Substitutions in a minibinder designed against a Hyphomicrobiales PIG-L family deacetylase

The starting design was a 92-residue minibinder that set three helices and a connecting loop against a PIG-L family deacetylase from Hyphomicrobiales.

Target sequence: MKVSEYLKVTKALPIISREALTEGAPFLILSPHPDDETLGLGGLIAQACQAGQKVHVVVLTDGAGSHPRSVQYPPERLVDLRKAEVRAAGEILGLHPAFVRHLDLPDTQAPLEGPQFDAAVRAVSDLLQETGAKALFVTWDRDPHCDHQAAAAIAKAAGVANPAVRLWAYPIWGWHLDQDDDVPGFPRGHRLDIAGERDLKHRAIAAHASQMSTLIEDDPTGFRFTEETLAPFLGEHEYVYEVSR

Starting binder sequence: GPPLSPEEEERQARLEEELLALMKQRKAAYAAKLEAEEAGGDVSEEELAAKYRRKNALQQQMNAVTDALGYSDHAQELTYGILKKKIKRRHQ

A model of the two together, with the target as the first chain:
């Protein structure tokens, strides 16, 4: 199926409630970079926090690769800034910082196998068991970013170890896949109505200031949210795919 | 920043073409791995691990080219279509 057709069907996926999506229980979001949790699932986070439902976020990587030429924000400083941004965005959504954990893997180097992969799987699995989570959300395995793909592999392995936990996949840069590419299969999943949380989500996205065009000005080739890149995340829905085991 | 010299422009063009080629190879390697997983037990765990290692090696080569270009690692995935069009225009 062409990407354009796949994403068109995605936008028409059946509506689900937060309760049905999460079984009304604690849930965990695996976020490859500082911001993916806000972009993909900021509305879900806001709804859950407003309802008193426990949300746990695990940020896989440090995000230090977004501005490689910045002298003002060298990697160590950028890592600290991005951790503060996740905390600020989370607080806008109603998520207490104690529910955010950072694994601090280097940006673009999230593992697909080996001791660091096994450790990440254990960390996610332990948190699922400790929290009683019934759902695990991870980036879509067809998303083009290598760390999003590694996160998907980690979540699948954690899901094998925790068969009662439902796995869901959320697209991030999958919305910007080349339209000439093919995606195998058919999109299966749901959309969540977040119309009531849109303004909170928009403010939380803006709290990732390092990813906006105004804060880091000394790296003109650095990553920046644009109106085009953000458009899929600013609407009245969030989208999740079913994950096969 | 200052305009690139003709030599710098030539080097940048070579690196951009290398990056696009690496992106295509990594995408194909990852797609093959996902198809093998969907096919069930026809592919051994060792074969799947080898496909992951190939994808990871390609990613490391892409990171080195991205560093030489001064591109954001995040931009690698968003720039595929842009690079494809830029390279096509360069050869017209």
């Amino acid at each position: 199926m062409k990407v354009s057709e796949y994403l068109k069907v995605t936008k028409a996926l059946p509506i689900i409630s937060r309760e049905a999506l999460t079984e009304g229980a604690p849930f965990l979001i695996l976020s490859p970079h500082p911001d993916d949790e806000t972009l993909g699932l900021g509305g879900l986070i806001a709804q859950a926090c407003q309802a008193g439902q426990k949300v746990h976020v695990v940020v896989l990587t440090d995000g230090a690769g977004s501005h490689p030429r910045s002298v003002q924000y060298p990697p160590e400083r950028l890592v600290d800034l991005r951790k503060a941004e996740v905390r600020a965005a989370g607080e806008i959504l109603g998520l207490h910082p104690a529910f955010v954990r950072h694994l601090d893997l280097p940006d673009t180097q999230a593992p697909l196998e080996g001791p660091q992969f096994d450790a990440a799987v254990r960390a996610v699995s332990d948190l699922l068991q400790e929290t009683g989570a019934k759902a695990l959300f991870v980036t879509w395995d067809r998303d083009p970013h290598c760390d999003h793909q590694a996160a998907a592999a980690i979540a699948k392995a954690a899901g094998v170890a925790n068969p009662a936990v439902r796995l869901w996949a959320y697209p991030i840069w999958g919305w910007h896949l080349d339209q000439d590419d093919d995606v195998p299969g058919f999109p299966r999943g749901h959309r969540l109505d977040i119309a009531g949380e849109r303004d909170l989500k928009h403010r939380a996205i803006a709290a990732h200031a390092s990813q906006m065009s105004t804060l880091i000005e000394d790296d003109p080739t650095g990553f920046r949210f644009t109106e085009e890149t953000l458009a899929p995340f600013l609407g009245e829905h969030e989208y999740v795919y079913e994950v096969s085991r | 920043g200052p305009p690139l010299s003709p030599e710098e422009e030539e080097r940048q063009a070579r690196l951009e073409e290398e990056l696009l080629a690496l992106m295509k190879q990594r995408k194909a390697a990852y797609a093959a791995k996902l198809e093998a997983e969907e096919a069930g037990g026809d592919v051994s765990e060792e074969e799947l691990a080898a496909k992951y290692r190939r994808k990871n090696a390609l990613q490391q080569q892409m990171n080195a080219v991205t560093d030489a270009l001064g591109y954001s690692d995040h931009a690698q995935e968003l720039t595929y279509g842009i690079l494809k069009k830029k390279i096509k225009r360069r050869h017209q």

On binder helix 1, Tyr30 and Leu34 lay against target Asp141, while Lys27 and Glu38 formed salt bridges with target Asp181 and Arg142, respectively. Helix 2 covered target Leu112, the following loop ran past target Gly65, Ser66 and Phe223, and helix 3 met target Pro144, Trp173 and Asp178. All structures and outcomes here were computed, with no affinity measurements behind them.

Trial 1. Changing binder histidine 74 to valine left predicted affinity about the same. In the loop, His74 had contacted target His33, Trp173 and Phe223 and hydrogen-bonded to Trp173. Val74 lay against target Ser66 and Phe223 and bonded through its backbone to target His145, perhaps an even exchange. The starting design remained the current lead.

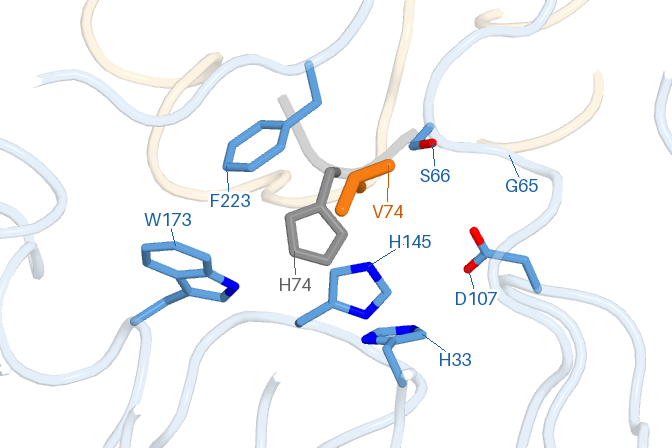
Histidine 74 (gray) to valine (orange), with target residues including His33, Ser66, Trp173 and Phe223 in blue. These views use one predicted model apiece and draw its polar contacts as dashes; the discussion ignores those that don't recur across predictions.

Trial 2. The substitution of leucine 69 to isoleucine made little difference to predicted binding and was not kept. At the end of helix 2, a backbone hydrogen bond to target Arg69 gave way to a glancing contact. Binder His74 gained a bond to target Asp107, which may have compensated.

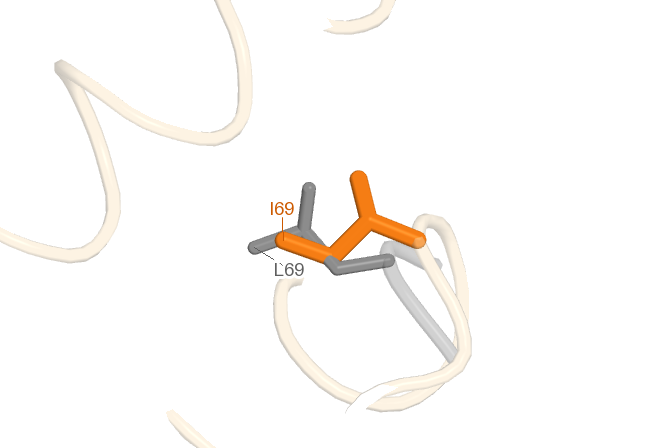
Leucine 69 to isoleucine, with no target residue near enough to be drawn.

Trial 3. Changing histidine 74 to threonine gave a comparable predicted binder, and the current lead stood. Like valine, threonine traded contact with target His33 and Trp173 for Ser66 while retaining Phe223. The histidine ring thus appeared to offer no net advantage over these smaller, branched side chains.

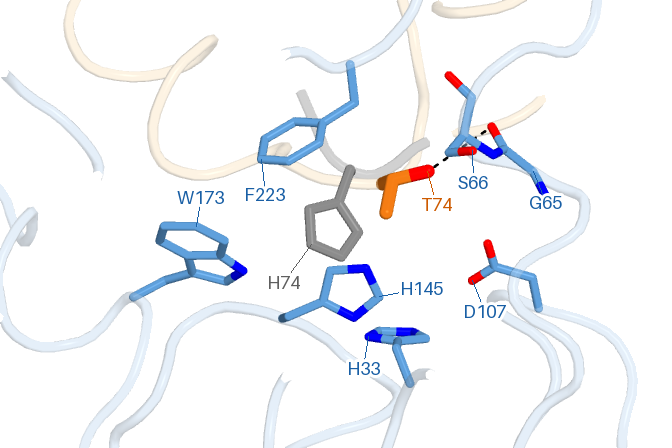
Histidine 74 to threonine, near target His33, Ser66, Trp173 and Phe223.

Trial 4. Together, aspartate 73 to lysine and histidine 74 to serine were predicted to boost binding greatly. Lys73 preserved the backbone bond to target Gly65 and the contact with Thr108, and added packing against Gly65. Ser74 left target His33 and Trp173 and rested against Ser66 and Phe223. Removing a negative charge near target Asp107, reducing bulk in the loop, or both may have helped, but neither substitution was tested alone. This variant became the current lead.

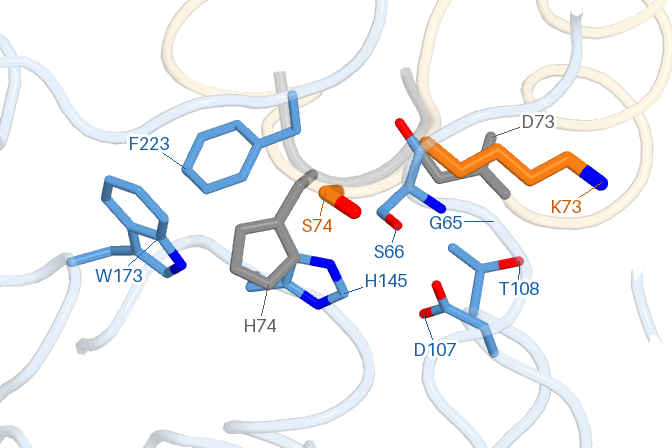
Aspartate 73 to lysine and histidine 74 to serine, near target Gly65, Ser66, Thr108 and Phe223.

Trial 5. Changing leucine 69 to tyrosine decreased predicted affinity, so leucine was retained. The residue's backbone bond to target Arg69 survived, but neighboring binder Gly70 lost its own, and binder Arg26 lost a bond to target Gln149. The ring gained no contact itself and may have shifted the end of helix 2.

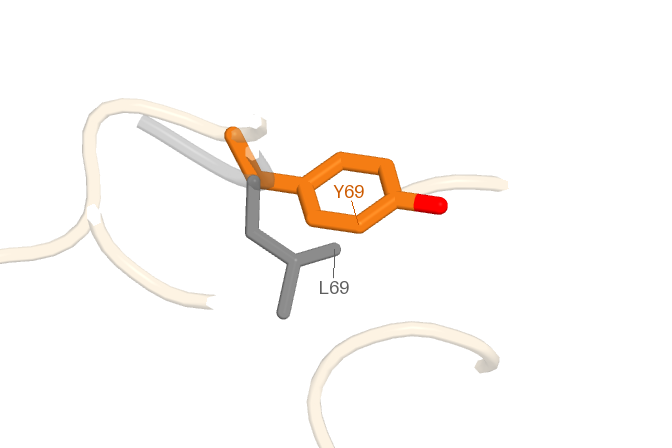
Leucine 69 to tyrosine, with no target residue within drawing distance.

Trial 6. Changing serine 74 to tyrosine produced a poorer predicted binder, which was set aside. Tyr74 kept target Ser66 and Phe223, reached His33 and Arg82, and hydrogen-bonded to target Asp35 and, through its backbone, His145. These added contacts did not explain the decline, although fitting a large ring among polar residues may have carried a cost.

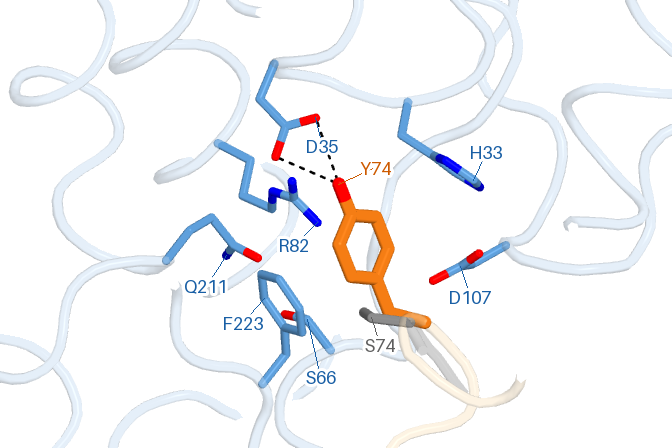
Serine 74 to tyrosine, near target His33, Asp35, Ser66, Arg82 and Phe223.

Trial 7. The substitution of glycine 81 to leucine increased predicted affinity. Gly81, in helix 3, had made no persistent contact, whereas Leu81 leaned against target Asp178. Binder Glu77 also gained a bond to that residue's backbone, and binder Leu78 reached target Thr229. Added packing and leucine's greater helix propensity were both plausible causes. Leu81 was carried forward.

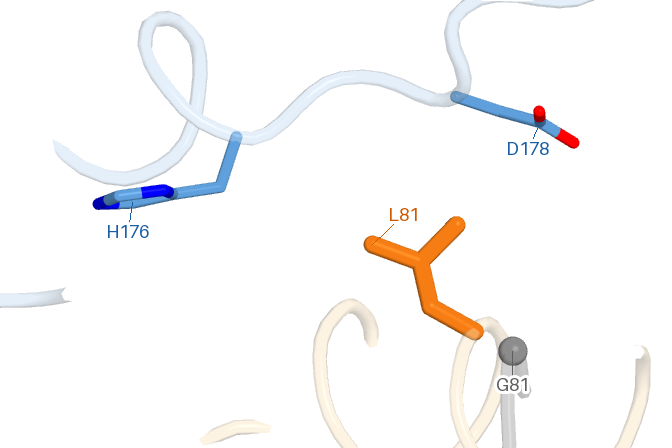
Glycine 81 to leucine, beside target His176 and Asp178.

Trial 8. Combining serine 74 to glutamate with glutamate 77 to glutamine left predicted binding essentially unchanged. Glu74 formed a salt bridge with target Arg82 and a hydrogen bond to His33, but approached the like charges of target Asp35 and Asp107. On helix 3, Gln77 kept target Pro144, added Trp173 and bonded to the backbone of His176 instead of Asp178. Gains and penalties may have cancelled, and neither substitution was kept.

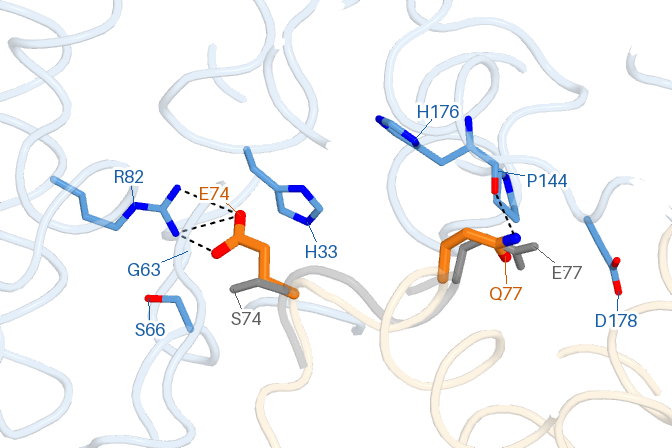
Serine 74 to glutamate and glutamate 77 to glutamine, near target His33, Arg82, Pro144 and His176.

Trial 9. Changing leucine 78 to alanine was predicted to diminish binding sharply. From helix 3, Leu78 had spanned target Trp173, His176 and Thr229, whereas Ala78 touched only Phe223. Contacts on the other helices also shifted, with binder Lys55 leaving target Leu112. The leucine probably served as a hydrophobic anchor on this partly aromatic surface, and it was retained.

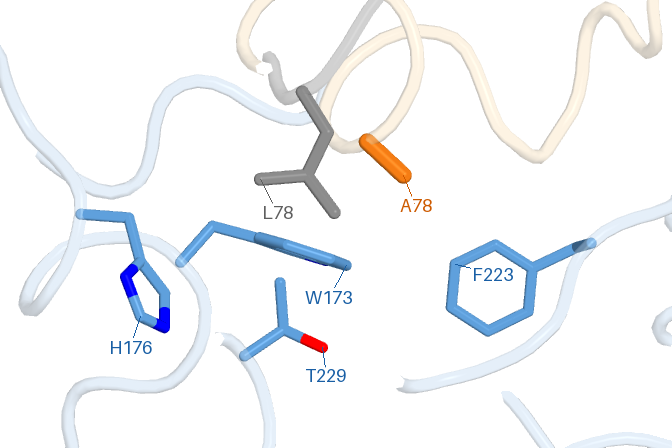
Leucine 78 to alanine, among target Trp173, His176, Phe223 and Thr229.

Trial 10. With lysine 73 to glutamine and glutamate 77 to phenylalanine, predicted affinity decreased. Gln73 held the backbone bond to target Gly65 but lost the packing against Gly65 and Thr108 and the backbone bond to His145. Phe77 contacted target Pro144, His176 and Leu177 but could not replace the glutamate's bond to the Asp178 backbone. Either substitution could have been responsible, and both were dropped.

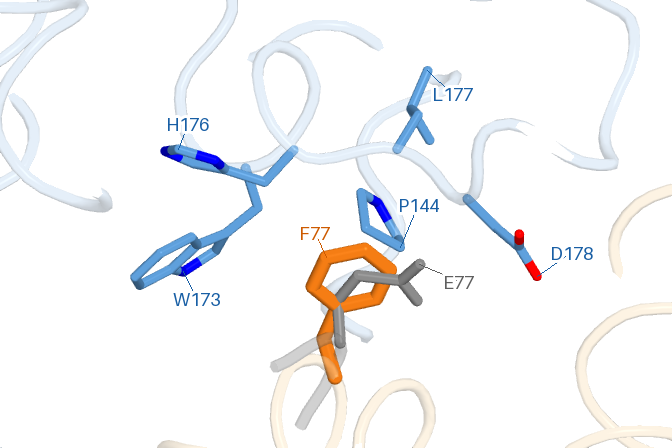
Glutamate 77 to phenylalanine, near target Pro144, His176, Leu177 and Asp178.

Trial 11. Changing lysine 33 to leucine gave a better predicted binder, which became the current lead. Lys33, on helix 1, had lacked a stable target contact, and Leu33 only grazed target Leu112. The benefit may have been indirect, since binder Arg26 gained a bond to the target Pro144 backbone, Lys27 a salt bridge with target Asp178, and Lys55 a bond to target Gln149.

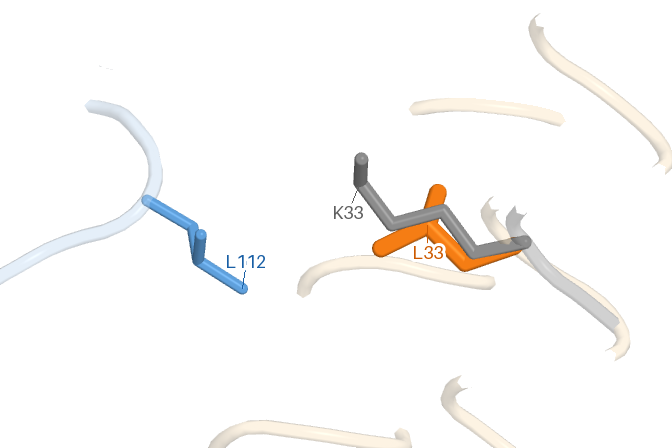
Lysine 33 to leucine, beside target Leu112.

Trial 12. The substitution of serine 74 to isoleucine was predicted to diminish binding. Ile74 kept target Ser66 and Phe223 and added His33 and a backbone bond to His145, while binder Lys27 lost its salt bridge with target Asp178. As with tyrosine, a bulky, largely nonpolar side chain seemed less suited to this polar site than serine, which was retained.

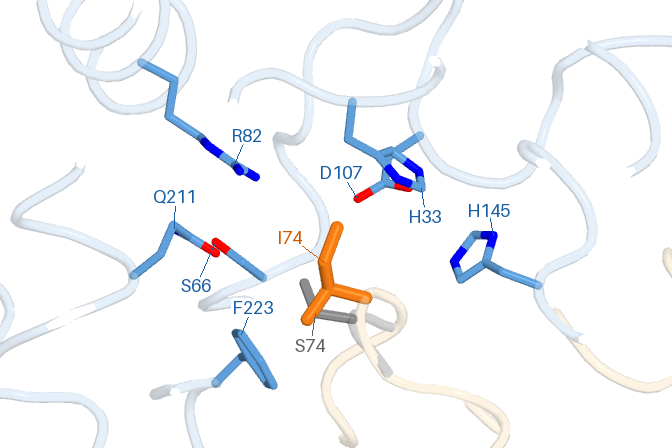
Serine 74 to isoleucine, near target His33, Ser66, His145 and Phe223.

Trial 13. Pairing tyrosine 52 to arginine with glutamate 77 to proline increased predicted affinity. On helix 2, Arg52 preserved the tyrosine's contacts with target Leu112 and Glu113 and added a salt bridge to the latter. Pro77 gave up a hydrogen bond to target Trp173 but lay against His145 as well as Pro144 and Trp173. Charge pairing, or proline stiffening the beginning of helix 3, could have contributed, but their effects were not separated. Both substitutions entered the current lead.

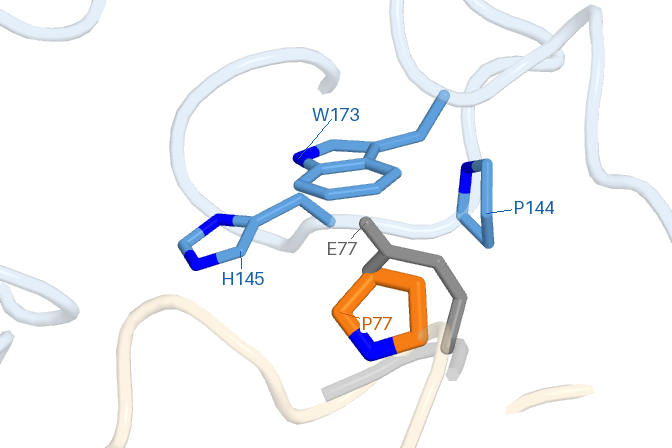
Glutamate 77 to proline, near target Pro144, His145 and Trp173.

Trial 14. Changing glutamate 38 to aspartate had no clear effect on predicted affinity and was not adopted. The shorter side chain on helix 1 lost the salt bridge with target Arg142 and found no lasting partner, suggesting that this ion pair contributed little.

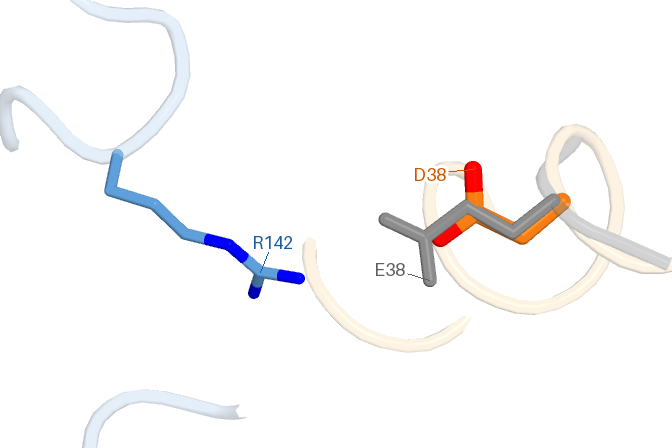
Glutamate 38 to aspartate, with target Arg142.

Trial 15. Changing lysine 73 to alanine yielded a similar predicted binder, leaving the current lead in place. Ala73 lost contact with target Thr108 but maintained the backbone bonds to Gly65 and His145. The lysine side chain therefore seemed dispensable here, hinting that the gain in trial 4 owed more to removing aspartate or introducing serine.

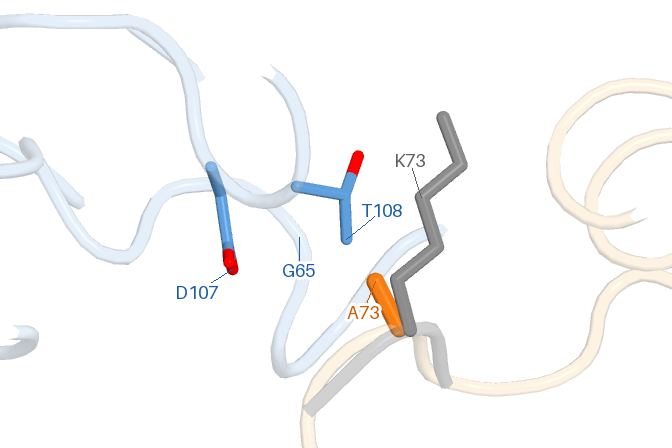
Lysine 73 to alanine, near target Gly65, Asp107 and Thr108.

The best design overall came from trial 13 and was a far better predicted binder than the start. It carried the new residues Leu33, Arg52, Lys73, Ser74, Pro77 and Leu81.

Final binder sequence: GPPLSPEEEERQARLEEELLALMKQRKAAYAALLEAEEAGGDVSEEELAAKRRRKNALQQQMNAVTDALGYSKSAQPLTYLILKKKIKRRHQ

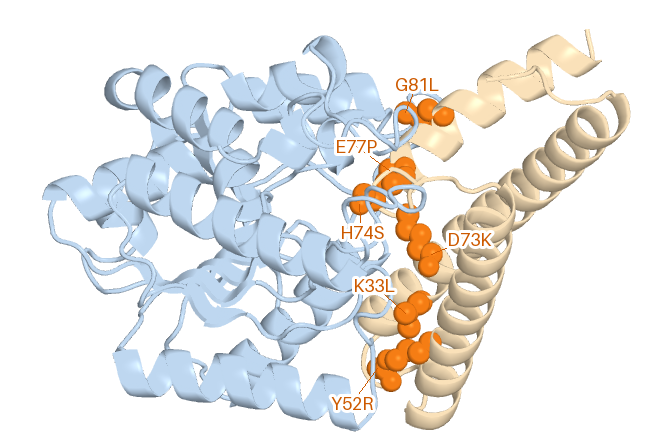
The final complex, with the target in pale blue, the binder in pale orange and side chains differing from the start as orange spheres.

Against this target, the predictions favored a substantial hydrophobic side chain at binder position 78, with leucine facing target Trp173, supported by leucines at 81 and 33. In the loop, they favored a small polar serine at 74 and backbone bonding to target Gly65 from position 73, where lysine or alanine served. Arg52 beside target Glu113 and Pro77 against target Pro144 were favored as a pair. Binder Lys27 and Lys84 complemented the acidic target loop around Asp178, although neither was varied. The predictions argued against alanine at 78, tyrosine at 69, and Gln73 combined with Phe77. They also disfavored tyrosine or isoleucine at 74, even though both touched more of the target than serine did.